# Shaping a minibinder around an exposed phenylalanine

On one helix of AX767_08530, a UPF0102 protein from Comamonadaceae, a phenylalanine sits among arginines, with a glycine-rich loop nearby. This was the site for an 80-residue helical minibinder. All structures and binding effects here were computed, and experiments might tell a different story.

The target: MGFLQNNNRTAGSATTTTTKQRGDAAEDAALAHLQDAGLVLVARNYRTPGRGGGEIDLIMRDPRDGTLAFVEVRQRASGTHGGAGGSITHVKQRRIVFAARHYLGRLRSLPPCRFDVVLVEAGTIEWLQGAFDAG

The starting binder: MSEEEKLKKKQKEFLKEFRKLKKEVEKKLETDPEFTEGMAELIRKLLKEMEEFIENAEDVEDAEVYFEHAKEQMEDILSR

In silico complex, binder last:
């Protein structure tokens, strides 16, 4: 029982939820969705160092065949079009691919892998498997 | 010395050492049967990208971070 669960939180609707808190909630929801689909978490917030480095929100493994899914989680306001919301910029794709190569370069052998996007929009989740490739 | 001159000097130093290690890694990729063609090609792409990060770093701190990270990865590959 949290102290404070309490109803003191109803006044908290006047307290703005930060962009970081909303992004963390979206990543938590995406993770739960992927785990319910049978994937296993390998790493969260994987980064190479430096301001220009790469970053991957979630690295998941499918235990059925060992495939690694490098997952980008995106949160959008309701009502935006899903097609444009499913694509990410070439700059962002290159950063994700770089981080993935960095991660894969640490392994002794190269498993199958793919790049996924999870869109979190107003309580719904759309999972786009293989949304882009290493190009 | 200006910040730009300091950066260029550091990049030159880091790239010299990076390229020295890169040659050792490339030789290992060519001769060691533990590395499959797919893994060797992945590592070659990674080496190219790491070199570009060092070359295009915006300040000395980033250049040093990129170089030290690249060195660690190359030394790990060489130890396999």
């Amino acid at each position: 029982m949290g102290f404070l669960q309490n109803n003191n939180r109803t006044a908290g609707s006047a307290t703005t939820t930060t962009t970081k808190q909303r992004g963390d909630a979206a990543e938590d929801a995406a993770l739960a969705h992927l785990q319910d689909a049978g994937l296993v978490l390998v790493a969260r917030n994987y980064r190479t160092p430096g301001r220009g480095g790469g970053e991957i929100d979630l690295i998941m493994r499918d235990p059925r065949d060992g495939t690694l899914a490098f997952v980008e989680v995106r949160q959008r306001a309701s009502g935006t079009h899903g097609g444009a919301g499913g694509s990410i910029t070439h700059v962002k794709q290159r950063r994700i691919v770089f981080a993935a190569r960095h991660y894969l370069g640490r392994l002794r052998s190269l498993p199958p892998c793919r790049f996924d996007v999870v869109l979190v929009e107003a309580g719904t989740i759309e999972w786009l498997q293989g949304a882009f490739d290493a190009g | 010395m200006s910040e730009e001159e300091k950066l260029k000097k550091k990049q030159k130093e880091f790239l010299k050492e990076f390229r020295k290690l890169k040659k050792e890694v490339e030789k290992k990729l060519e001769t060691d049967p533990e590395f499959t063609e797919g893994m060797a090609e992945l590592i070659r792409k990674l080496l190219k990208e790491m070199e570009e990060f060092i070359e295009n770093a915006e300040d000395v701190e980033d250049a040093e971070v990129y170089f030290e990270h690249a060195k660690e990865q190359m030394e790990d590959i060489l130890s396999r």

The binder's second helix lay against that phenylalanine, the target's Phe98, and against its Arg101. The third helix met the target's His102 and the loop from Pro49 to Gly52. In each round, a script made one or more swaps in the binder, working from the running best.

## Arginine in place of Leu46 and Glu49, alanine in place of Val65

Leu46 rested on the target's Phe98, Arg101 and His102. Glu49 touched Phe98 and formed a salt bridge with Arg101, while Val65 met the target's Pro49. Together, the swaps were predicted to diminish binding sharply, and no reliable complex emerged. Adding two positive charges beside the target's arginines probably hurt.

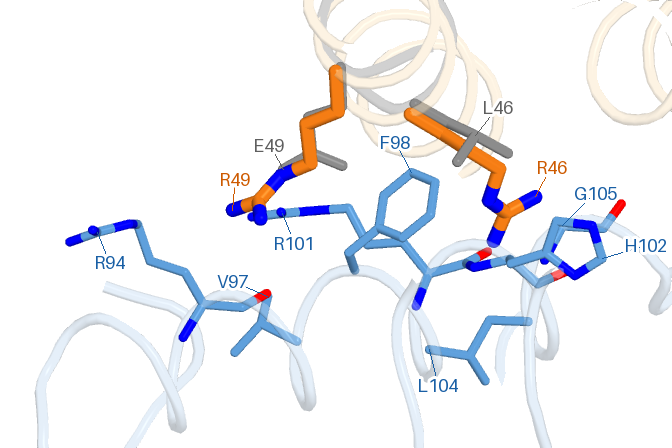
Arginines at binder positions 46 and 49, overlaid on the earlier pose near Phe98 and Arg101, with old side chains gray, new ones orange and target residues blue. Throughout, dashed lines are the polar contacts of just the one model drawn; the text goes by what most predictions agree on, which may be fewer bonds.

## Tyrosine in place of Met39, serine in place of Leu46, glutamine in place of Glu49

Met39 touched the target's Ser109 and Leu110, while Leu46 and Glu49 flanked its Phe98. Predicted affinity decreased steeply, leaving the binder's placement uncertain. Serine may have been too small to replace leucine, though any of the swaps could have contributed.

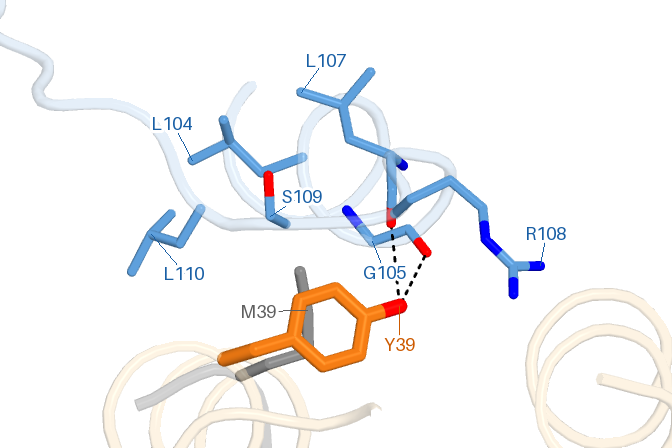
Tyrosine in place of Met39, near the target's Gly105, Ser109 and Leu110.

## Methionine in place of Glu49

This time the glutamate paired with the target's Arg101 changed alone. The modelled interaction got stronger, and this became the running best.

Met49 spread across the target's Arg94, Val97, Phe98 and Arg101, and the binder's His69 gained contacts with Thr48 and Phe98. Arginine has a hydrocarbon stem beneath its charged tip, and covering such surfaces along with the phenylalanine was apparently worth more than the salt bridge.

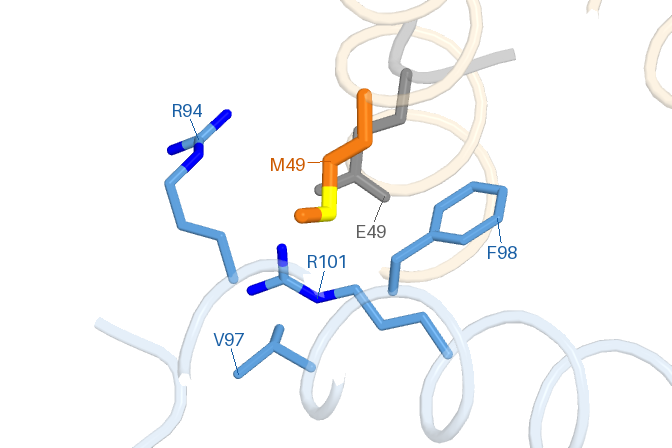
Methionine in place of Glu49, with the target's Arg94, Val97, Phe98 and Arg101.

## Phenylalanine in place of Met39, glutamine in place of Lys45, tyrosine in place of Met49

Met39 now touched the target's Gly105 and Leu110, Lys45 lay against Arg101 despite their like charges, and Met49 covered the patch around Phe98. The combination was predicted to diminish binding greatly and was dropped.

Phe39 touched only the target's Gly105, and Gln45 stayed against Arg101. Tyr49 missed Val97 and Arg101, and the binder's His69 lost its two new contacts. A rigid ring may have followed this surface less well than methionine, but that swap was not tested alone.

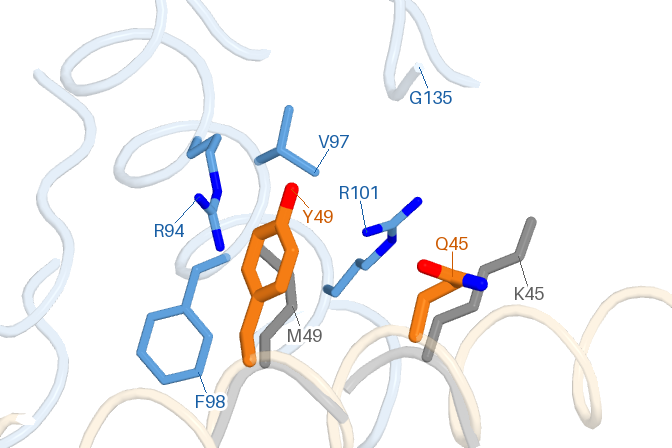
Tyrosine in place of Met49 and glutamine in place of Lys45, near the target's Phe98 and Arg101.

## Phenylalanine in place of Leu46, asparagine in place of Glu52 and Asp62

Leu46 sat against the target's Phe98, Arg101 and His102, while Glu52 and Asp62 formed salt bridges with its Arg94 and Arg51, respectively. The modelled interaction got much weaker, with no trustworthy pose. Lost charge pairs, crowding by the new ring, or both could explain it.

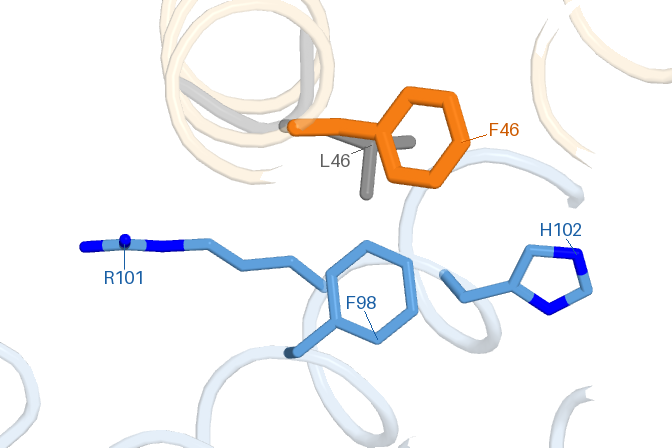
Phenylalanine in place of Leu46, overlaid on the earlier pose beside the target's Phe98, Arg101 and His102.

## Phenylalanine in place of Gln73

Gln73 had made a hydrogen bond to the target's His102. Predicted affinity was essentially unchanged, and the running best stood. The binder adopted a different pose, with Phe73 on the target's Arg101, so the round said little about the value of the original bond.

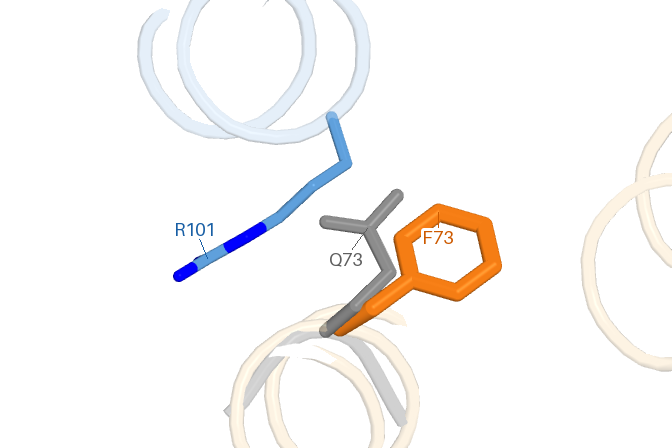
Phenylalanine in place of Gln73 near the target's Arg101, with the old binder overlaid on the new pose.

## Glutamine in place of Val65

Valine made a nonpolar contact with the target's Pro49. Replacing it was predicted to diminish binding, so valine stayed.

Gln65 hydrogen-bonded to the backbone of the target's Gly50 but left Pro49, and the binder's His69 slipped off Phe98. The new bond, and extra contacts from the binder's Asp62 and Gln73, seemingly did not repay the lost packing.

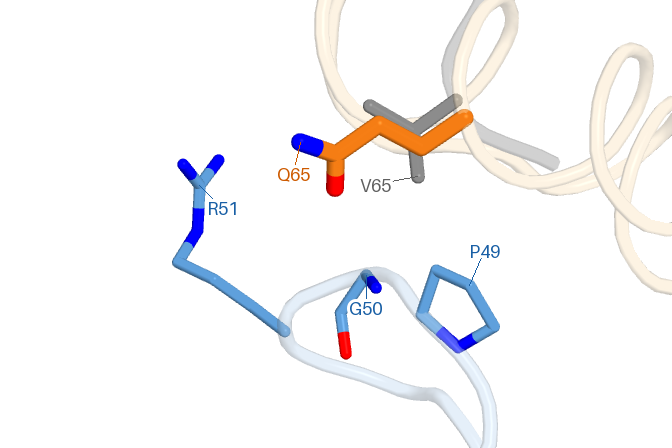
Glutamine in place of Val65, beside the target's Pro49, Gly50 and Arg51.

## Methionine in place of Tyr66

Tyr66 lay on the target's Gly50 and Gly52 and hydrogen-bonded to the Gly52 backbone. Without it, predicted affinity decreased markedly.

Met66 only grazed the target's Pro49, and the binder's His69 lost touch with Phe98. Glycines leave their backbone exposed, which probably suited a flat ring with a hydroxyl at its tip.

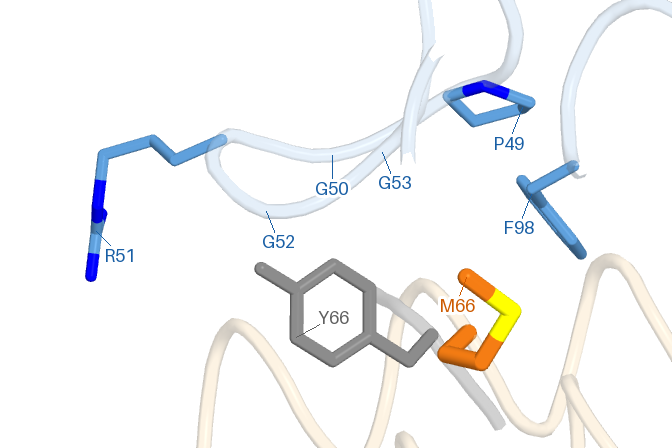
Methionine in place of Tyr66, with the target's loop from Pro49 to Gly53.

## Alanine in place of Glu52, glutamate in place of Asp59, histidine in place of Tyr66

Glu52 paired with the target's Arg94, Asp59 paired with its Arg51, and Tyr66 held its glycine loop. The modelled interaction got far weaker, and no dependable pose remained. Histidine may have lacked tyrosine's reach, but the changes to the acidic residues clouded that reading.

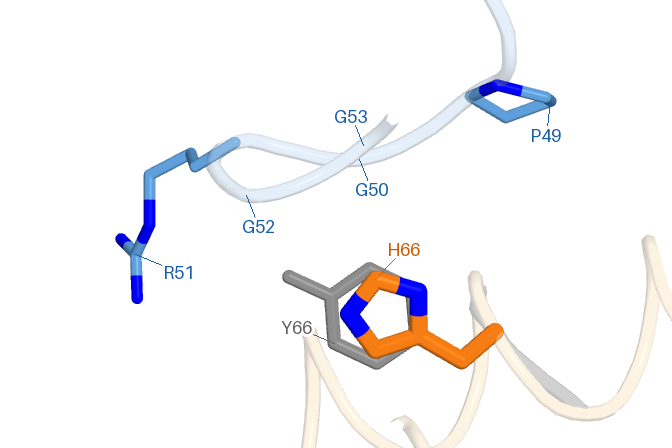
Histidine in place of Tyr66, overlaid on the earlier pose near the target's Gly50 and Gly52.

## Glycine in place of Phe53

The binder's Phe53 leaned on the target's Phe98. This swap was predicted to diminish binding severely, and the binder found no convincing position. Glycine offers no side chain for contact and tends to loosen helices, and either effect could have mattered.

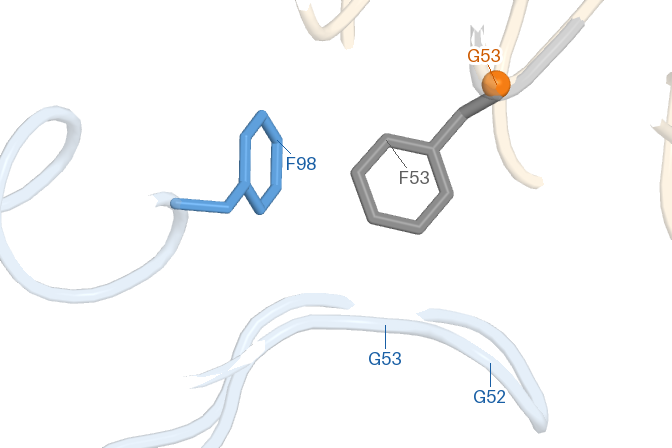
Glycine in place of Phe53, overlaid on the earlier pose near the target's Gly52, Gly53 and Phe98.

## Serine in place of Gly38, glutamate in place of Asp59, aspartate in place of Gln73

Gly38 just brushed the target's Leu110, Asp59 paired with its Arg51, and Gln73 bonded to its His102. Predicted affinity fell a long way, and the complex could not be modelled reliably. The contacts did not single out a cause.

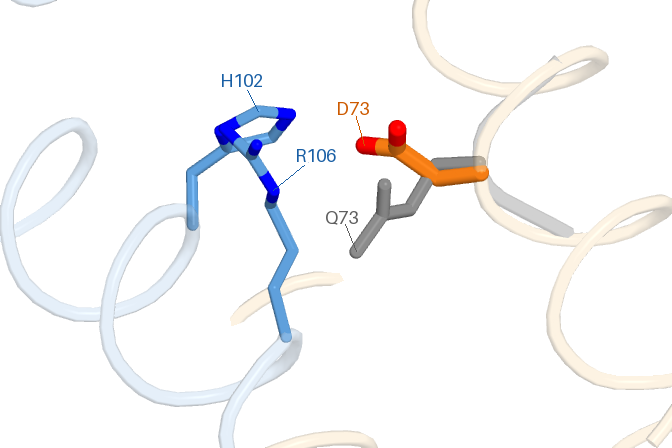
Aspartate in place of Gln73, overlaid on the earlier pose near the target's His102 and Arg106.

## Arginine in place of Tyr66

The tyrosine covering the target's Gly50 and Gly52 was again changed alone. The modelled interaction got much weaker, without a credible pose. Arginine's charge may have been unwelcome near the target's Arg51, but neutral methionine had also fared poorly, which pointed to the loss of tyrosine itself.

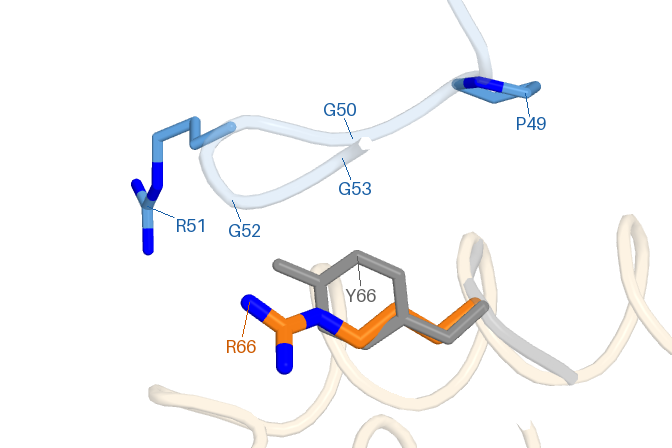
Arginine in place of Tyr66, overlaid on the earlier pose beside the target's Gly50, Arg51 and Gly52.

## Glutamine in place of Asp62

Asp62 formed a salt bridge with the target's Arg51. A large decrease in predicted affinity followed, and aspartate was retained.

Gln62 bonded to the backbone of that arginine instead. The binder's Tyr66 lost its Gly50 contact and its hydrogen bond to Gly52, and His69 left the target's Thr48. The charge pair likely helped keep the third helix aligned with the loop.

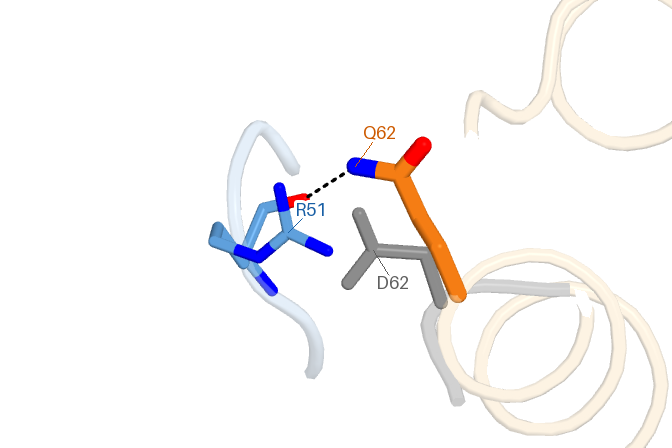
Glutamine in place of Asp62, with the target's Arg51.

## Phenylalanine in place of Met39

Met39 touched the target's Gly105 and Leu110. On its own, this swap was predicted to boost binding, making a new running best.

Phe39 contacted only Gly105, and the binder's Arg80 gained a hydrogen bond to the backbone of the target's Leu107. The ring may have sat well on the bare surface at the glycine. The result also suggested that the earlier triple containing Phe39 had suffered from its swaps at 45 or 49.

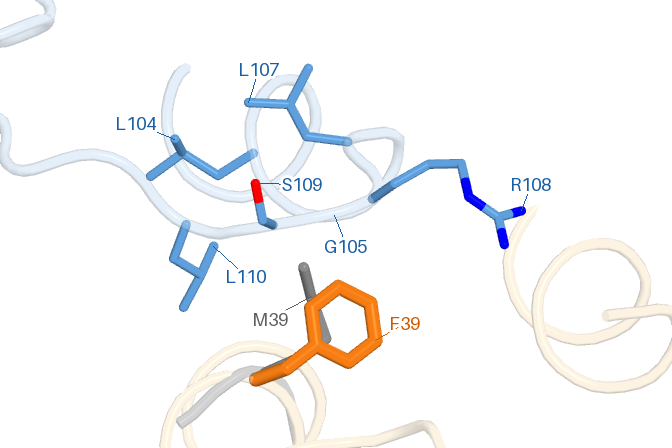
Phenylalanine in place of Met39, near the target's Gly105, Leu107 and Leu110.

## Asparagine in place of Leu42 and Phe53, phenylalanine in place of His69

Leu42 touched the target's Arg101 and Leu104, and Phe53 its Gly52 and Phe98. His69 lay against the target's Thr48, Pro49, Phe98 and His102, hydrogen-bonding to the last. Predicted affinity increased, and all three swaps were carried forward.

Asn42 hydrogen-bonded to both the side chain and backbone of the target's Arg101, and Asn53 bonded to its Arg94. Phe69 kept histidine's four neighbors without the hydrogen bond. The binder's Met49 left Arg101 but gained a bond from its backbone to Arg94. Polar partners for the arginines and a nonpolar ring beside Phe98 were a plausible match, though the credit could not be divided.

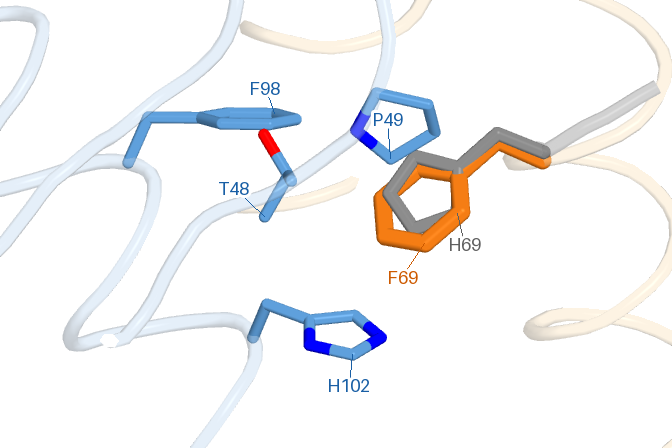
Phenylalanine in place of His69, among the target's Thr48, Pro49, Phe98 and His102.

## Valine in place of Asn53

Asn53 held a hydrogen bond to the target's Arg94. With valine there, the modelled interaction got far weaker, so asparagine stayed.

Val53 made no lasting contact with the target, and the backbone bond from the binder's Met49 to Arg94 vanished, although Gln73 regained its bond to the target's His102. Like glycine, valine apparently supplied neither asparagine's polar tip nor phenylalanine's reach.

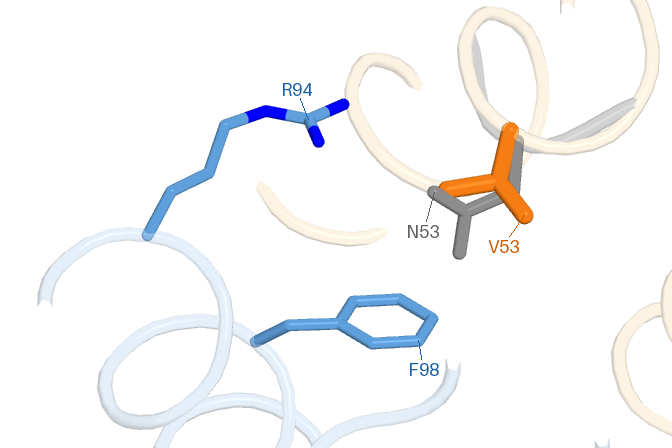
Valine in place of Asn53, near the target's Arg94 and Phe98.

## What this target wants

The best design overall carried Phe39, Asn42, Met49, Asn53 and Phe69. It had a confidently modelled interface and was predicted to bind far more strongly than the starting binder.

Its sequence: MSEEEKLKKKQKEFLKEFRKLKKEVEKKLETDPEFTEGFAENIRKLLKMMEENIENAEDVEDAEVYFEFAKEQMEDILSR

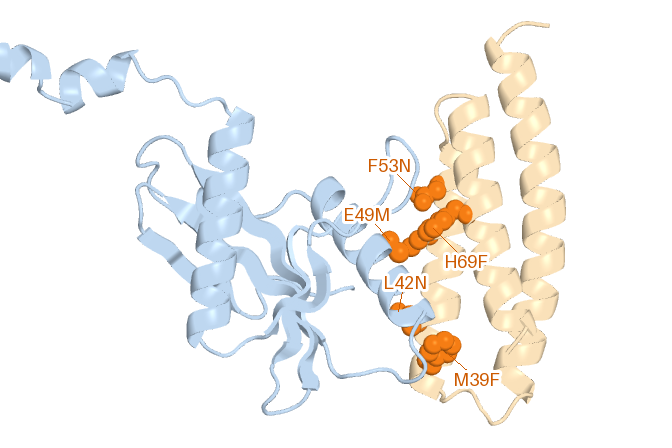
The final complex, with the target pale blue, the binder pale orange and side chains that differ from the start as orange spheres.

The predictions favored a nonpolar core around the target's Phe98, built from the binder's Leu46, Met49, Met50 and Phe69, with the clearest evidence for flexible methionine at 49. They also favored rings against the target's glycines: Phe39 on Gly105, and Tyr66 on Gly50 with a hydrogen bond to Gly52. Small, nonpolar Val65 suited the target's Pro49.

Around that core, the predictions favored polar partners for the target's arginines. Asp62 paired with Arg51, supported by the binder's Glu58 and Asp59. Asn53 and Glu52 met Arg94, and Asn42 met Arg101, although Asn42 was never tested alone.

On this evidence, the swaps to avoid were those that replaced Tyr66, removed the charge at 62, put glutamine at 65, or put glycine or valine at 53. Every change to Leu46 also came with much weaker predicted binding, though always alongside other swaps.